# A helical minibinder against a DUF3108 domain

The site on this DUF3108 domain-containing protein from Flavobacteriaceae posed a problem of mixed chemistry. Methionines and other hydrophobic side chains lay among threonines, asparagines and charged groups, so a binder had to cover greasy surface without stranding the polar atoms beside it.

Target sequence: MKKYIKGIALIGLLIGSYSLSLAQDCEGYYPMTEGIQFETKNYDKKNRLKSTNQHVVKEVFEKDGQTIAVVHTITTDDKGEELINTQYEVVCEGGNITVNTLKILKEKLTATLSENDSDAEANVTGTNSVMPNNMRVGQELPDSTMEMEIMAGSVKMDFGVKSFNKKVVAEETINVPAGTYDCMVVTEHTETKMMITKKTTSKLWYAKGVGLVKQEEYNKKGDLVGLTVLTNFKD

Starting binder, 81 residues: SDEEIKKLLKDAKKQYKKAKKDDDEEAIEKLVKKYFKKILEYYDDKIEEISRSFKSQFPDAIVAMDELLKIFLKFIKALKK

Predicted complex (target, then binder):
Amino acid sequence: MKKYIKGIALIGLLIGSYSLSLAQDCEGYYPMTEGIQFETKNYDKKNRLKSTNQHVVKEVFEKDGQTIAVVHTITTDDKGEELINTQYEVVCEGGNITVNTLKILKEKLTATLSENDSDAEANVTGTNSVMPNNMRVGQELPDSTMEMEIMAGSVKMDFGVKSFNKKVVAEETINVPAGTYDCMVVTEHTETKMMITKKTTSKLWYAKGVGLVKQEEYNKKGDLVGLTVLTNFKD
Amino acid sequence: SDEEIKKLLKDAKKQYKKAKKDDDEEAIEKLVKKYFKKILEYYDDKIEEISRSFKSQFPDAIVAMDELLKIFLKFIKALKK
Repeated sequence: MKKYIKGIALIGLLIGSYSLSLAQDCEGYYPMTEGIQFETKNYDKKNRLKSTNQHVVKEVFEKDGQTIAVVHTITTDDKGEELINTQYEVVCEGGNITVNTLKILKEKLTATLSENDSDAEANVTGTNSVMPNNMRVGQELPDSTMEMEIMAGSVKMDFGVKSFNKKVVAEETINVPAGTYDCMVVTEHTETKMMITKKTTSKLWYAKGVGLVKQEEYNKKGDLVGLTVLTNFKD
Repeated sequence: SDEEIKKLLKDAKKQYKKAKKDDDEEAIEKLVKKYFKKILEYYDDKIEEISRSFKSQFPDAIVAMDELLKIFLKFIKALKK
């Protein structure tokens, strides 16, 4: 009887501990909680509004060992005209959050070709947007690419963007219109090939459970050419 | 400016008609790339916007690439008129 009581109590403790440790930690650098609403605004070098992005996390569910958020996004220009209205999946798996950027680009380009009655073809290659759930100062992050190939009769056009030399350089607390956030700071280089090659550098502030809080972009001379800020966040 | 773009399109259409009459696909590709590059110089702010939007700003990168496609399709349509 004394052995059985100890064995039952031990099994009960293991079951209780196991249940507490089964909670998956998907608090990375994207909001993975149903009902969250958030908004960013983008400004040019003259501090003029260029676009507004509004997001709603519609649902979050588990499937095949993944945590999946369905996000509805509307992007408008400076006049409030709709540029994008789409829904997409954000996947948390294996210590990373991934957005299937290439699939969404391919779908958009296909729609644009159809709307213009074009017999041109568009191919999309590159990497998906991947963000590790944890960052630490001194960490290097993987390169990102997005490439579009357009075939129009005998003409082949290639356009590409590469983001590289990504480094976590600091922890900073910053204030933006949406509030005050404790951020990891990332610097990176971007090379854009659009018939002309442009090179820029960026400083990005990421908050856990929130995502991008602020971004500054600089030209080769070190002038600020773009600003993005988080303007609303409701959990 | 609009006047400079109109002149570029006039020149491009002239060369396109000649290259198409000669069935010269290599010349067509070279002239399209040459003149589209010049047209993009008038969209310099748009090209900067594409560069900024690629970072971790998912929706804006898609918009920027799609706008580039639209500019190209508009140019090709104008070239064939």

The binder met the site with its second and third helices. All structures and binding effects here came from computation, not experiment. Each step applied several swaps to the working design, the best so far. Swapped residues are always the binder's, and the partners they touched are the target's.

## The helices and their connecting loop

Step 1 was K37E/Q57F/L73I. Lys37 had packed against Met195 and Ile196, Gln57 in the loop had grazed Leu212, and Leu73 had rested on Leu113 and Asn116. Predicted binding stayed put. Glu37 kept Met195, and Ile73 lay against Asn116 and Ser118. Phe57 reached Val99 as the binder's Phe58 lost it, perhaps just trading one contact for another.

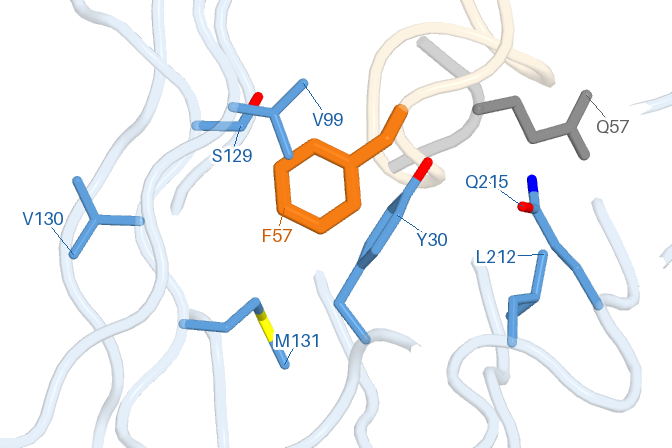
Q57F near target Val99 and Leu212, with the old side chain gray, the new one orange and target residues blue. Here and below, any dashes link polar atoms that lie close in one sampled model; the discussion ignores those that don't recur across predictions.

Step 2, S51A/D66T, replaced a serine hydrogen-bonded to Thr192 and Glu217 and an aspartate that packed on Lys108 and bonded to Thr112. The pair appeared to have little effect on modelled binding. Ala51 only brushed its neighbors and Thr66 kept just Lys108, suggesting that those hydrogen bonds were dispensable.

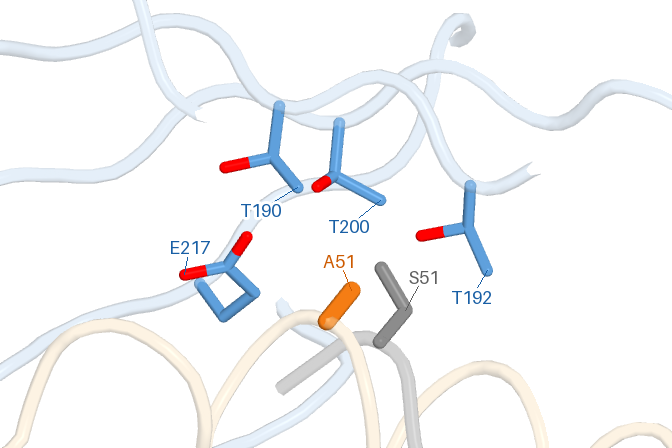
S51A among target Thr190, Thr192, Thr200 and Glu217.

Step 3 brought L40F/F54I/P59K. Leu40 had touched Met195, Pro59 had met His55 and Thr73, and Phe54 had spread across the strands at Ser144–Met146 and Val161–Ser163. With these swaps, the complex was predicted to be less stable. Phe40 added Met194 and Lys59 bonded to His55, but Ile54 left the strand patch entirely. Losing that broad aromatic contact was the likeliest cost.

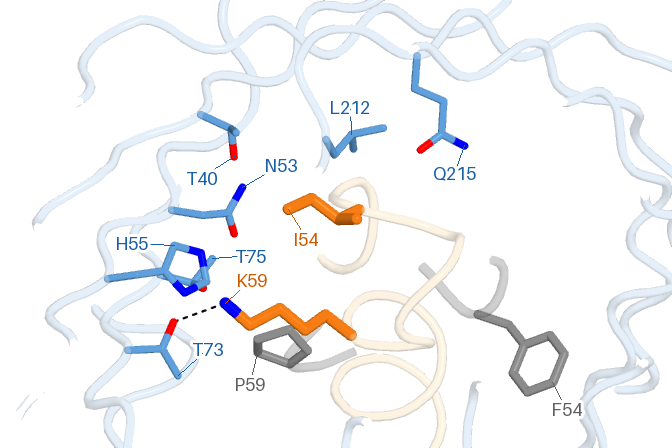
F54I and P59K with target Thr40, His55 and Thr73, the old binder overlaid on the new pose.

In step 4, F36M/S51P/L73Q altered Phe36, which lay on Met157 and Phe159, along with the hydrogen-bonding Ser51 and the Leu73 beside Leu113. This combination tended to worsen computed binding. The binder shifted, Met36 lost Phe159, and Gln73 gave up Leu113 while bonding to Asn116 and Ser118. Pro51 made little contact and, lacking an amide hydrogen, may have strained the second helix.

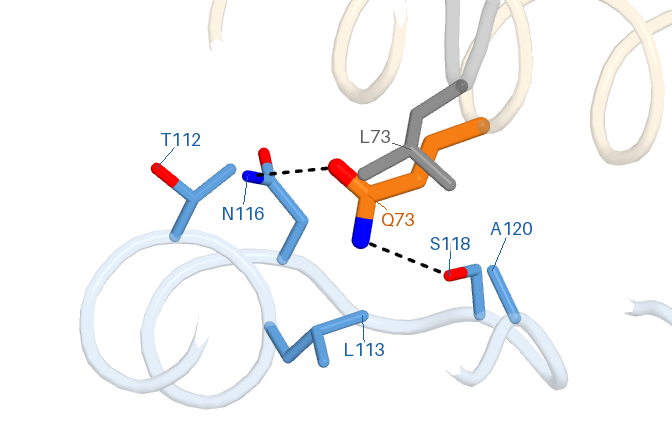
L73Q near target Leu113, Asn116 and Ser118.

Step 5 tried E41D/F58Y. Glu41 had only skimmed Ile196, whereas Phe58 had nestled among Tyr88, Val99, Thr101 and Ile104. The binder was predicted to grip about the same. Asp41 stayed peripheral, and Tyr58 moved to Phe38, Thr40, His55 and Leu212, so this region apparently offered a ring more than one seat.

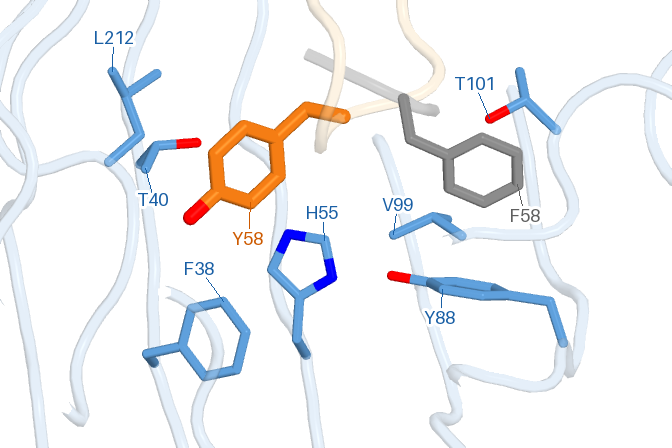
F58Y with target Phe38, His55, Tyr88, Val99 and Leu212.

## The target's helical edge and polar strands

Step 6 combined I47V/D66W/L73Q. Ile47 had packed on Met194, Asp66 on Lys108 and Leu73 on Leu113 and Asn116. The computed verdict was a large loss. Val47 kept Met194 and Trp66 lay on Lys108 and Thr112, but Gln73 made only glancing contact. The binder's Ile62 and Lys70 also lost contacts with the target's helix, as though the indole had wedged the surfaces apart.

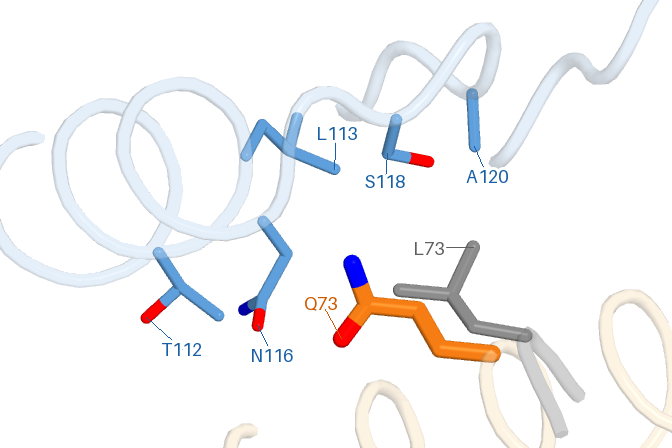
L73Q beside target Thr112, Leu113, Asn116 and Ser118.

Step 7 was E48F/V63A. Glu48 had formed salt bridges with Lys45 and Lys198, and Val63 had packed against Leu83 and Ile84. Predicted binding went up, and this became the working design. Phe48 lay on Glu217 and Val225, Ala63 kept both partners, and the binder's Gln57 gained a hydrogen bond to Thr40. Exposed salt bridges often contribute little, so covering Val225 may have been worth more, though the smaller alanine could equally have helped.

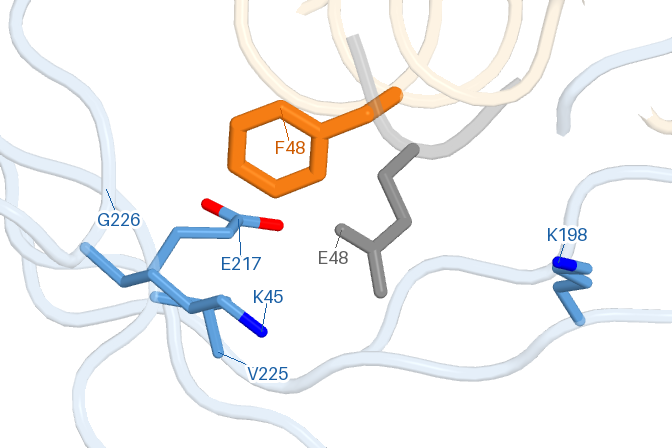
E48F with target Lys45, Lys198, Glu217 and Val225.

Step 8 made K33V/S51W/D66Y. Lys33 had bonded to the Lys156 backbone and packed on Met157 and Met195. Ser51 by now sat loosely near Thr190 and Thr192, while Asp66 still met Lys108 and Thr112. These swaps appeared to impair modelled binding severely. Val33 scarcely reached Met157, Trp51 pressed on Val161 and Thr192, and Tyr66 held only Thr112. The whole binder shifted, plausibly to make room for the rings.

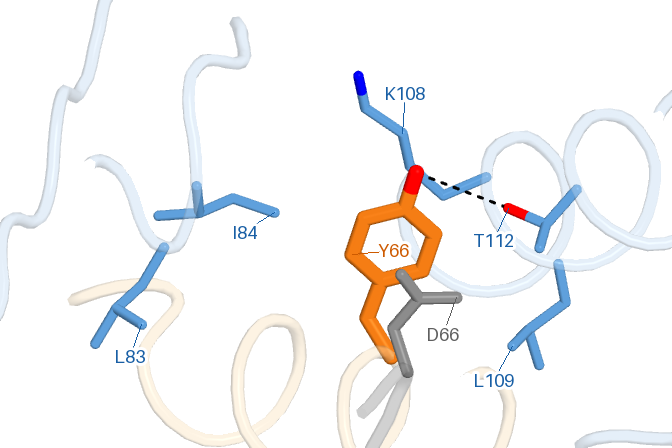
D66Y near target Lys108, Leu109 and Thr112.

Step 9, S51L/F72D, changed the same loosely held serine and a phenylalanine seated on Ile150, Ala152 and Met157. The resulting complex was expected to be less stable. Leu51 found Thr190, Glu191, Lys198 and Thr200, but Asp72 hardly engaged its patch. A carboxylate facing hydrophobic side chains was the more obvious suspect.

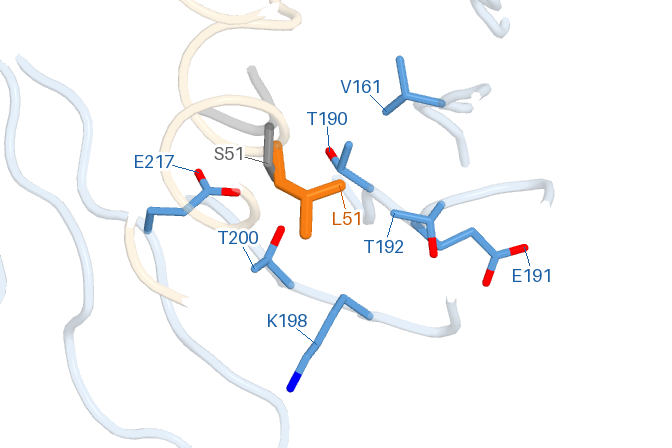
S51L among target Thr190, Glu191, Lys198 and Thr200.

Step 10 was D60W/A63V. Asp60 had hydrogen-bonded to the target's Asn42, Ser51 and Asn53, and Ala63 had touched Leu83 and Ile84. The pair tended to weaken predicted binding. Trp60 lay on Asn53 and Thr75 without those bonds, and Val63 kept the same partners. Bulk in a polar spot may have hurt, but so may undoing the earlier alanine swap.

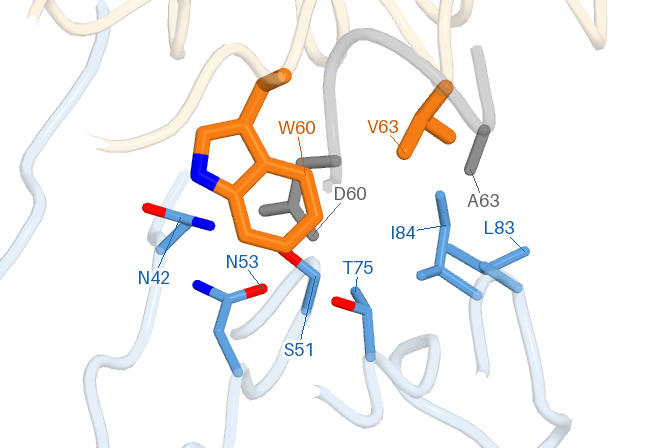
D60W and A63V with target Asn42, Ser51, Asn53, Leu83 and Ile84.

Step 11 introduced R52F/K55F/D60E. Arg52 had packed on Asn42 and Glu217 and bonded to the Tyr43 backbone, Lys55 had paired with Glu217 and Thr190, and Asp60 had held its polar cluster. The modelled grip was about the same. Phe52 met Val161 and Thr190, Phe55 found a patch including Tyr29, Ile97 and Met131, and Glu60 still bonded to the target's Asn42 and Ser51. New packing perhaps offset the lost polar links.

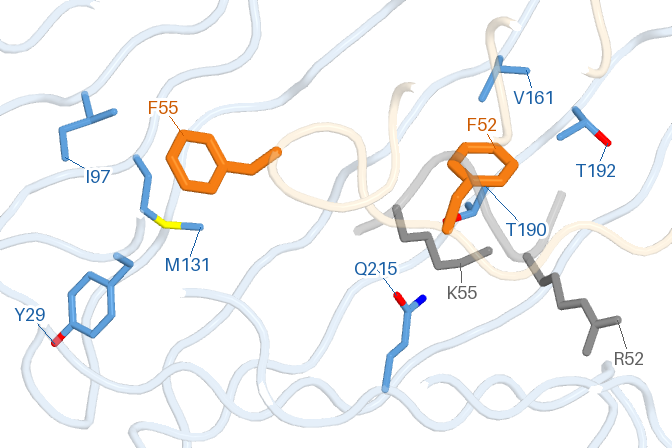
K55F and R52F with target Tyr29, Met131, Val161 and Thr190, the old binder overlaid on the new pose.

## Along the third helix and beside it

Step 12 tried D60S/I62E/F72L. Asp60 had bonded around Asn42, Ile62 had packed on Ile104, Leu105 and Lys108, and Phe72 had covered Ile150, Ala152 and Met157. The computed verdict was neutral. Ser60 lost the hydrogen bonds, so they seemed inessential. Glu62 kept its predecessor's partners and added Thr101 and Met146. Leu72 retained Ile150 and Met157, suggesting that hydrophobicity mattered more there than a ring.

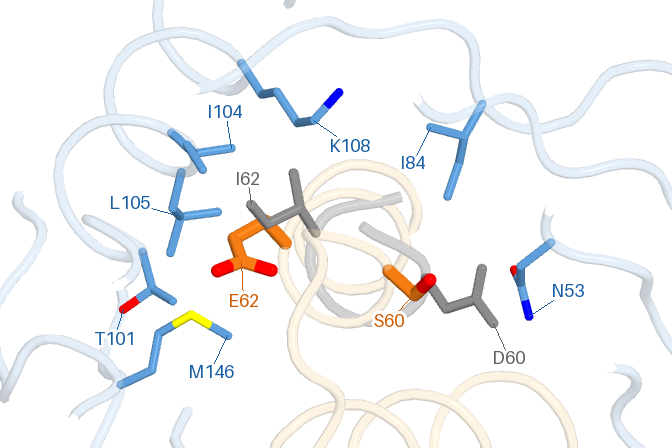
I62E and D60S near target Asn53, Ile104, Leu105 and Lys108.

Step 13 was E25R/A63D/D66E. Glu25 had touched Ser154, Ala63 had met Leu83 and Ile84, and Asp66 had engaged Lys108 and Thr112. Predicted binding went down. Arg25 stayed on Ser154, and both new acids formed salt bridges to Lys108. Asp63 lost Leu83, however, and stripping water from a charge beside Ile84 may have cost more than the pairing repaid.

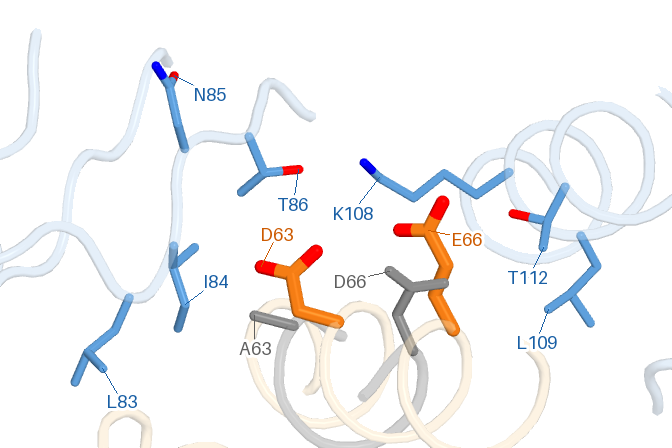
D66E and A63D with target Leu83, Ile84, Lys108 and Thr112.

Step 14, F36L/R52Q/A63T, replaced the ring on Met157 and Phe159, the arginine against Asn42 and Glu217, and the alanine on Leu83 and Ile84. It appeared to damage modelled binding badly. Leu36 lost Phe159, as methionine had, Gln52 bonded to Thr228, and Thr63 kept only Leu83. The binder's Glu29 and Lys33 lost contacts at Val155 and Lys156, hinting that this end had loosened, though the contacts did not fully explain so large a drop.

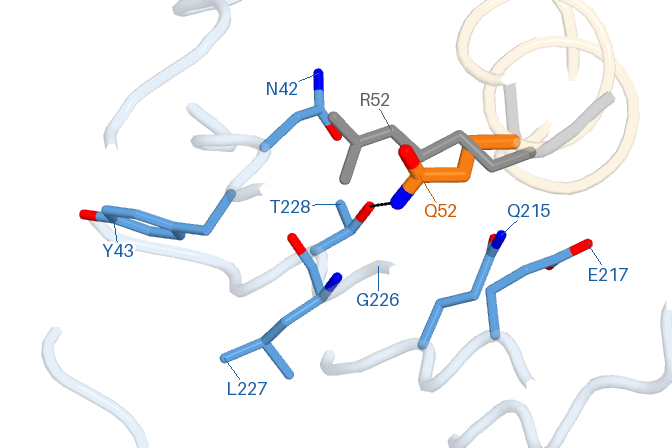
R52Q near target Asn42, Glu217, Gly226 and Thr228.

Step 15 brought S53G/D66A/K70Y. Ser53 had no steady partner, Asp66 had packed on Lys108 and bonded to Thr112, and Lys70 had leaned on Thr112. The complex was predicted to be more stable, and the swaps were kept. Gly53 still made no steady contact, Ala66 retained Lys108, and Tyr70 lay on Asn116. Elsewhere, the binder's Arg52 and Lys55 gained hydrogen bonds to Asn42 and Ser202. Shedding charge along the target's helix may have improved the fit, but no swap could be credited alone.

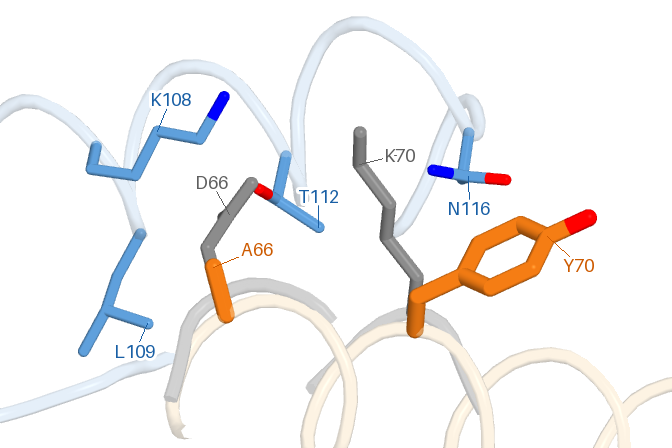
D66A and K70Y along target Lys108, Thr112 and Asn116.

## The interface as a whole

The best design carried E48F/S53G/V63A/D66A/K70Y. It had a confidently modelled interface and was predicted to bind far better than the starting binder.

Final binder: SDEEIKKLLKDAKKQYKKAKKDDDEEAIEKLVKKYFKKILEYYDDKIFEISRGFKSQFPDAIAAMAELLYIFLKFIKALKK

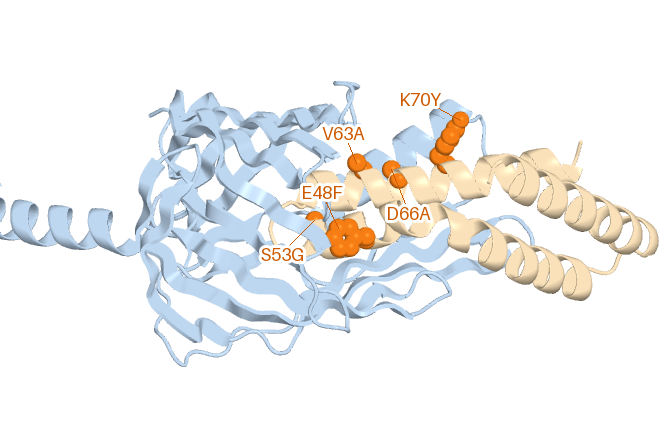
The final complex, with the target pale blue, the binder pale orange and side chains differing from the start as orange spheres.

Since swaps always came in groups, the preferences at single positions remained inferences. The predictions favored hydrophobic anchors on the binder: Phe36 on Met157 and Phe159, Phe54 across the strands, a ring at 58, phenylalanine or leucine at 72, and leucine or isoleucine at 73. Phe48 over Val225 and Tyr70 on Asn116 each came with a predicted gain. Polar contacts from the binder's Arg52, Lys55 and Asp60 persisted in the best design but looked replaceable.

Between the anchors, the predictions favored small side chains, with serine or alanine at binder position 51 and alanine at 63 and 66. They argued against bulk or proline at 51, large rings at 60 or 66, aspartate at 63 or 72, glutamine at 73, and giving up the rings at 36 and 54.